# Recognizing the loops of a Dialister flavodoxin-like protein

A surface that mixes oily side chains with positive charges poses a problem: a binder must cover the nonpolar groups without stranding polar ones away from water. On this flavodoxin-like domain-containing protein from Dialister, loops present phenylalanine, leucine and methionine beside arginine and lysine.

Target sequence: MRIAVRYYSRGGSTEKAARAIAREAGERAETTDKPLNRRVDLLFIGSGIYKGHIDSHVKDFIESLSPDKVGKAVFFSTAMMGGGKSDEEVRKLLEKKGIPMDTRTFHCHGQFLFFHRGHPDRKDLLDAEIFAKKIIRK

The starting design is a three-helix minibinder of 86 residues: GELEARRAALEDIFRDLFNAAIPAADDDKEFKKLARQLIAATREYLKVAKAISGGGKDAETVALVKHYNNDIDIILDIIEEDEAND

Modelled complex:
């Protein structure tokens, strides 16, 4: 099974979650600046959530995807104010591209100013690894 | 002391501004107003934190200043992206 992890992180919180997922997958976490150079079966896509929306860099990345290069996408995020509508936003973007999305998603808090200090913490990162293991496992 | 009390008061102001910004997410004008107020309060908080640490040269305060300035830049970038899409 070929797996890729792509994320964009402004403050480092999404990067931490992406690295935890990538470690479980046996892959490197790469930014959305890196295109897919070959087809993958699973693409983990990570975003910070701002004003209830995914990062514009992640939106642009999803819009650049080709359905013949991605078997299934899996979404994860870190949010400072909550991210409840971001799953639907990603699903709609992927649907337009003809790319299936796993209904299972991972979310945790990210540190912003003095809110959610220390997050993602060790428990959050363990939960990200467990999530990745469940997605990869059949 | 006085500086610690001011820091605590600024944390309360942050909490109030942050909580007000959540429902304002769909109102760009109100969100920008609250975000600018949050930035101003954060900058004052950093001044107080430096004063408490005797000039802010200790590793903990240096890291705090760097982290919060980066978060201010994120807020500014989000505001500017919204304006560019108008």
């Amino acid at each position: 099974m070929r797996i890729a992890v792509r994320y964009y992180s402004r403050g480092g919180s999404t990067e931490k979650a992406a690295r935890a997922i990538a470690r479980e997958a046996g892959e490197r976490a790469e930014t959305t600046d890196k295109p897919l150079n070959r087809r993958v079966d699973l693409l983990f896509i990570g975003s910070g959530i701002y004003k209830g929306h995914i990062d514009s860099h992640v939106k642009d990345f999803i819009e650049s995807l080709s359905p013949d290069k991605v078997g299934k996408a899996v979404f994860f995020s870190t949010a400072m104010m909550g991210g409840g509508k971001s799953d639907e936003e990603v699903r709609k973007l992927l649907e337009k591209k003809g790319i299936p999305m796993d209904t299972r998603t991972f979310h945790c808090h990210g540190q912003f100013l003095f809110f959610h200090r220390g997050h993602p913490d060790r428990k959050d990162l363990l939960d990200a690894e467990i999530f990745a293991k469940k997605i990869i496992r059949k | 002391g006085e500086l610690e009390a001011r820091r605590a008061a600024l944390e309360d102001i942050f909490r109030d501004l942050f909580n007000a910004a959540i429902p304002a997410a769909d109102d760009d004008k109100e969100f920008k107003k609250l975000a600018r107020q949050l930035i101003a309060a954060t900058r004052e908080y950093l001044k107080v934190a430096k004063a408490i640490s005797g000039g802010g040269k200790d590793a903990e305060t240096v890291a705090l200043v760097k982290h919060y300035n980066n978060d201010i830049d994120i807020i500014l970038d989000i505001i500017e992206e919204d304006e560019a899409n108008d």

All structures and outcomes here are computed rather than measured, so each comparison is a prediction of binding. Every mutant is made from, and compared with, the current lead, the best design up to that point.

## The aromatic loop and the polar rim

Asp71Trp, in binder helix 3, scores below the starting design. The aspartate lies against the target's Phe112 and Leu113 and hydrogen-bonds to the Leu113 backbone. Losing that bond may be the cost, but the mutant cannot be placed reliably, and the aspartate stays.

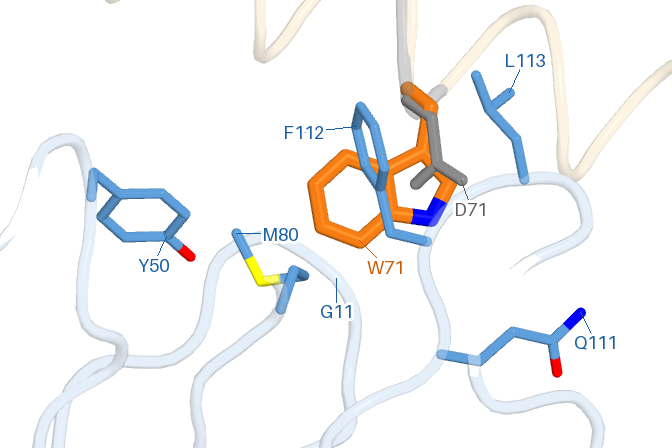
Asp71Trp is shown near target Phe112 and Leu113, with the old side chain gray, the new one orange and target residues blue. These views use one predicted model apiece and draw its polar contacts as dashes; a bond that most other predictions lack is treated as absent in the text.

Phe18Leu, in helix 1, scores about level with the current lead and is set aside. The ring touches target Met81 and Phe115, whereas leucine meets Met80. One nonpolar contact seems able to stand in for another.

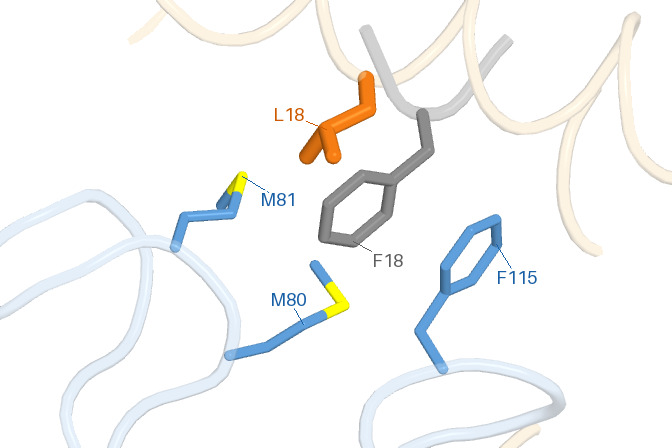
Phe18Leu appears with target Met80, Met81 and Phe115.

Glu11Asn, also in helix 1, leaves predicted stability essentially unchanged and is not kept. Asparagine retains the contact with target Phe114 and adds Phe115, while other contacts along the helix are traded. The negative charge appears dispensable here.

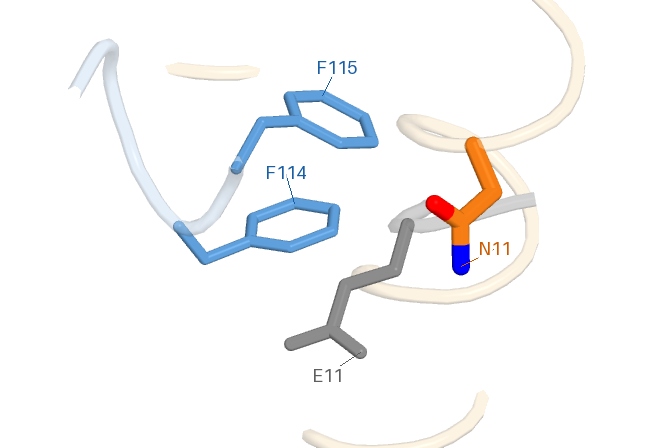
Glu11Asn is shown by target Phe114 and Phe115, with the old binder laid onto the new pose.

Asp77Glu, in helix 3, makes no appreciable difference to the prediction. Aspartate only grazes target Arg10, and the longer glutamate forms a salt bridge with it. The attraction may just repay the cost of shedding water. The starting design remains the current lead.

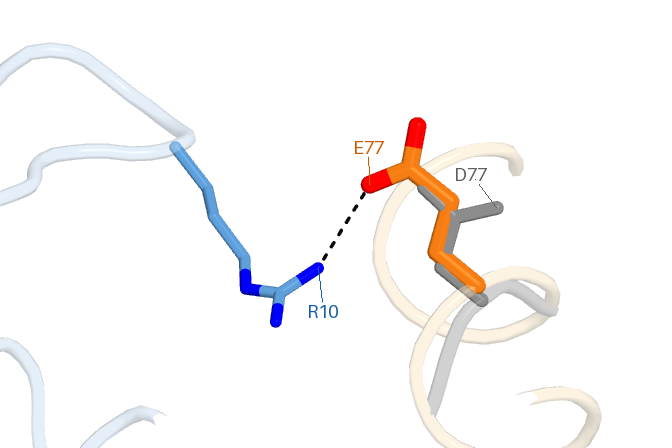
Asp77Glu is drawn beside target Arg10.

## Around the target's Tyr50, Lys51 and Leu113

Phe31Trp, in helix 2, scores far above the starting design and becomes the current lead. Phenylalanine rests against target Lys51; the larger indole also reaches Met81, spanning two loops. The binder shifts, bringing its Arg7 and Leu10 onto target Phe114 and its Glu11 onto Phe115, while its Phe14, Phe18 and Ile22 each lose a contact. Both the broader ring and the new seating may contribute.

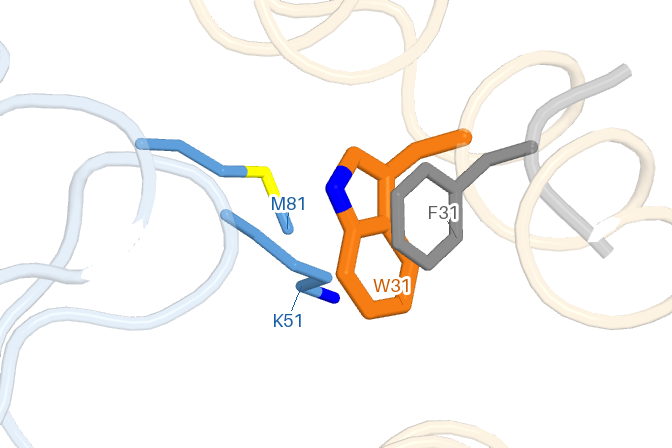
Phe31Trp appears with target Lys51 and Met81.

Ile78Trp, in helix 3, is predicted to destabilize the complex and is dropped. Isoleucine sits against target Arg10 and Tyr50. Tryptophan keeps Tyr50 but leaves Arg10 for His53 and Ile54, and the binder moves, giving up its new helix 1 contacts. The ring may be too bulky for the previous fit.

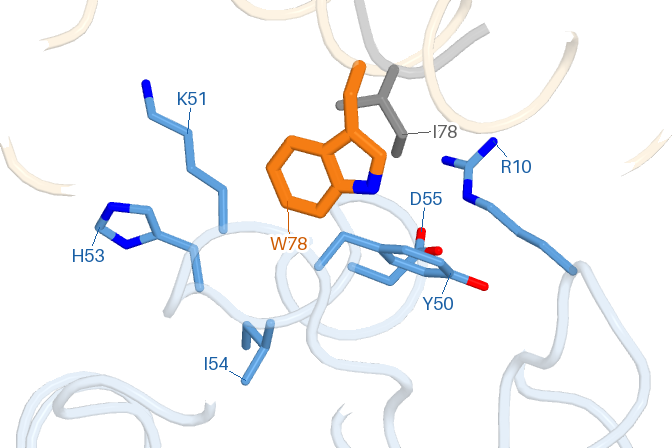
Ile78Trp is shown among target Arg10, Tyr50, His53 and Ile54.

With Leu38Phe, in helix 2, the mutant scores below the current lead. Both side chains touch target Phe112 and Leu113, but the binder shifts and helix 1 again rearranges its contacts. The larger, rigid ring probably takes up room without finding a new partner, and leucine is retained.

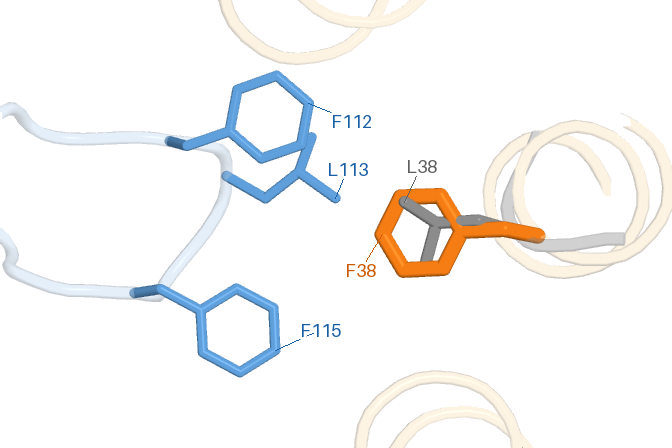
Leu38Phe is drawn with target Phe112, Leu113 and Phe115.

Asp82Ile, in helix 3, is predicted to stabilize the complex and is carried forward. A salt bridge to target Lys51 gives way to packing against the same residue. Lysine carries four methylene groups beneath its charge, and covering them may be worth more than the ion pair. The binder also resettles: its Phe14, Phe18 and Ile22 meet target Phe114, Phe115 and Gly82, respectively, as contacts nearer the start of helix 1 lapse.

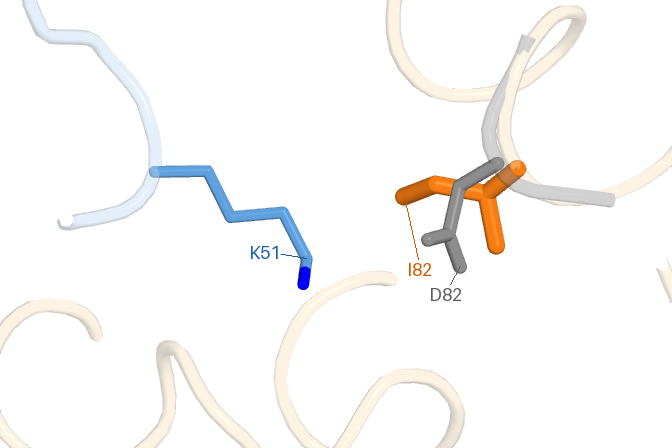
Asp82Ile appears beside target Lys51.

Leu38Lys scores far below the current lead and is discarded. Leucine lies against target Leu113, while the mutant yields no dependable bound arrangement. A likely cause is the price of burying a charge against a hydrocarbon side chain.

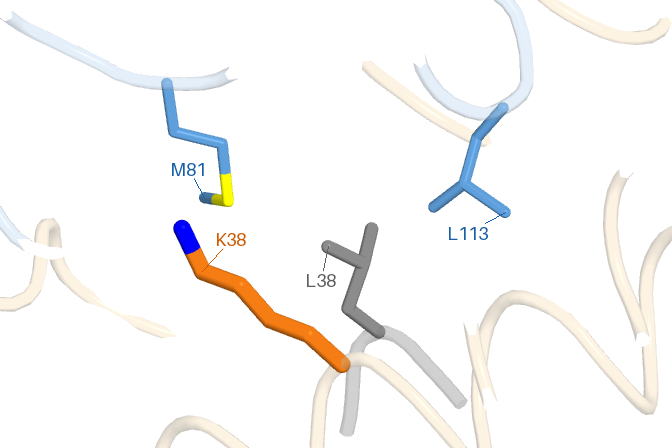
Leu38Lys is laid onto the earlier design's pose, near target Met81 and Leu113.

Ile74Tyr, in helix 3, is predicted to destabilize the complex greatly, so isoleucine stays. Tyrosine preserves the contacts with target Arg10 and Tyr50, adds Gly11 and hydrogen-bonds to the Arg10 backbone. These contacts do not explain the loss, although crowding is a possibility.

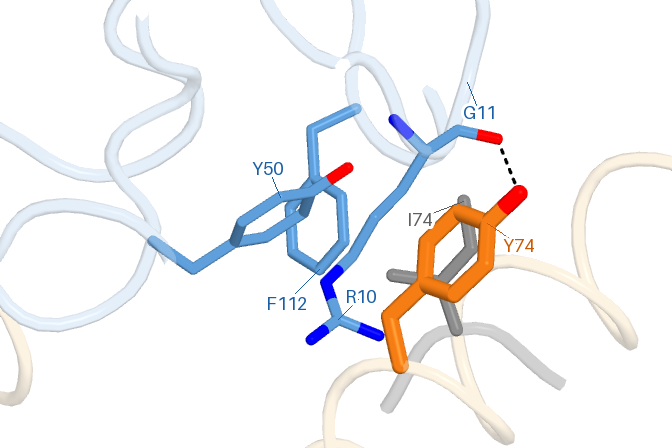
Ile74Tyr is shown with target Arg10, Gly11, Tyr50 and Phe112.

## Facing the methionine and phenylalanine loops

Ile75Leu, in helix 3, scores on a par with the current lead and is not adopted. Either isomer contacts target Phe112, which binder Ile74 also touches in the mutant. The position of the branch seems to matter little.

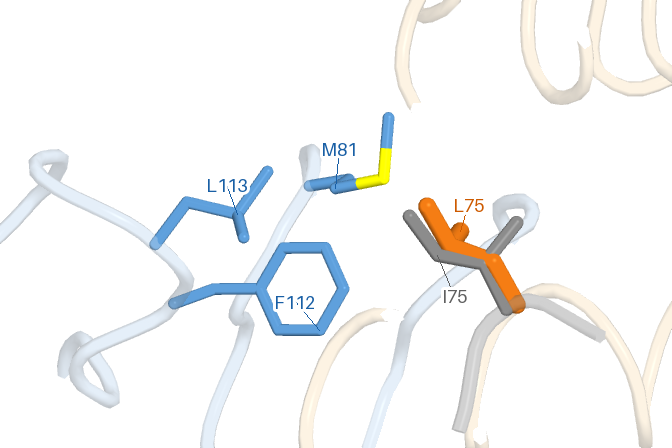
Ile75Leu appears with target Met81, Phe112 and Leu113.

Ile22Val, in helix 1, is about neutral in the prediction, and the current lead stands. Isoleucine rests on target Gly82, which the shorter valine hardly reaches. That contact probably contributes little.

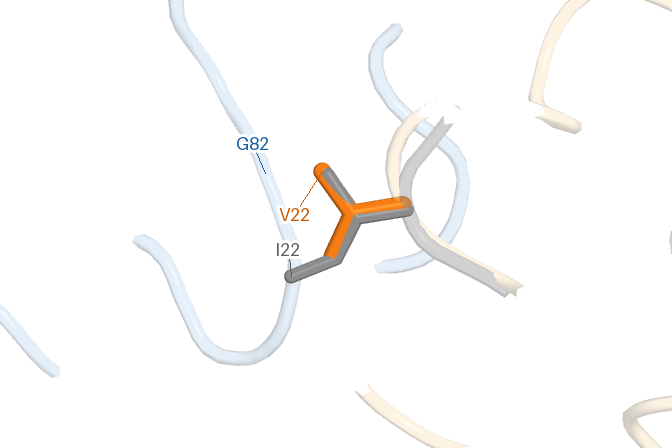
Ile22Val is drawn next to target Gly82.

Leu38Ile scores much like the current lead and is also left behind. Leucine's packing against target Leu113 dwindles to glancing contact with Leu113 and Met81. Meanwhile binder Phe18 gains target Phe112 and Leu113, and binder Ile74 gains Phe112. Neighbors may compensate when position 38 stays nonpolar and similar in size.

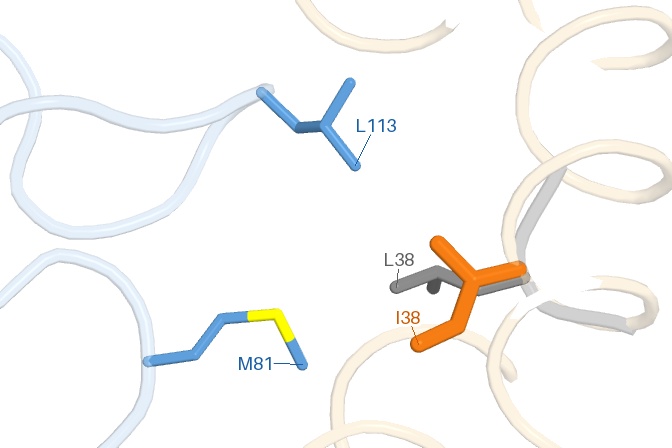
Leu38Ile is shown near target Met81 and Leu113.

For Phe18Tyr, predicted stability is about the same, and phenylalanine is retained. The ring still meets target Met81 and Phe115, while the hydroxyl adds hydrogen bonds to the target's His116 and Met80 backbone. These may merely replace bonds to water.

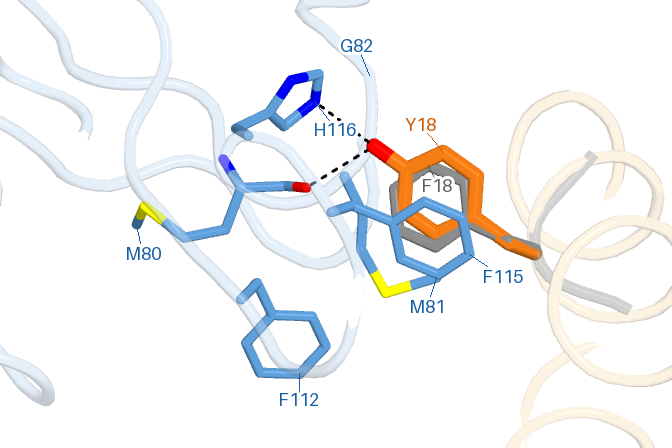
Phe18Tyr appears among target Met80, Met81, Phe115 and His116.

Phe14Met, in helix 1, scores far above the current lead and takes its place. Phenylalanine touches target Phe114 and Phe115, and methionine only Phe114. However, binder Arg15 now reaches target Phe115, and binder Phe18 reaches Phe112. The slimmer, flexible side chain plausibly lets its neighbors settle against the aromatic loop.

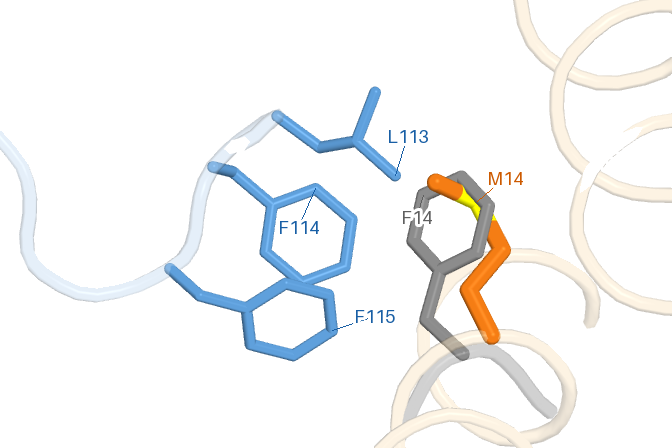
Phe14Met is drawn with target Leu113, Phe114 and Phe115.

Asp71Trp, made in this new background, is predicted to destabilize the complex and is not kept. The indole maintains contact with target Phe112 and Leu113 and adds Gly11, Tyr50 and Met80. The hydrogen bond to the Leu113 backbone disappears, and binder His67 parts from target Gln111 and Leu113. The wider packing apparently cannot repay those losses.

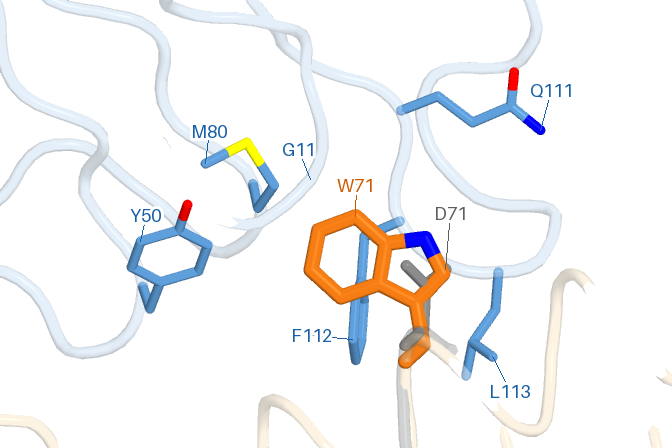
Asp71Trp is shown among target Gly11, Tyr50, Met80, Gln111, Phe112 and Leu113.

## The interface as a whole

The best design carries Phe14Met/Phe31Trp/Asp82Ile and scores far above the start, with a confidently predicted interface.

Final sequence: GELEARRAALEDIMRDLFNAAIPAADDDKEWKKLARQLIAATREYLKVAKAISGGGKDAETVALVKHYNNDIDIILDIIEEIEAND

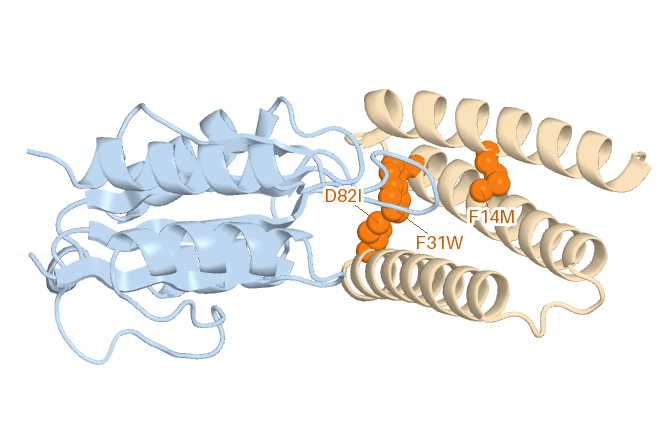
The final complex shows the target in pale blue and the binder in pale orange, with Phe14Met/Phe31Trp/Asp82Ile as orange spheres.

Against the target's Phe112 to Phe115 loop, the predictions favor a flexible methionine at binder position 14, leucine or isoleucine at 38 and 75, and aspartate at 71 to bond with the backbone. Binder Tyr68 also bonds to this loop's backbone, though no mutant tests it. Positions 11, 18, 22 and 77 tolerate the changes tried.

Around target Lys51, they favor nonpolar cover from tryptophan at 31 and isoleucine at 82, with binder Asp28 still supplying a salt bridge. The tryptophan's contact with target Met81 is absent from the final model, so it may not be essential. Beside target Arg10 and Tyr50, isoleucine is preferred at 74 and 78.

The changes to avoid, by these predictions, are lysine at 38 and bulky aromatic rings at 38, 71, 74 and 78. Added hydrogen bonds and salt bridges bring no predicted gain in these mutants; the site appears to reward nonpolar side chains whose shape suits its loops.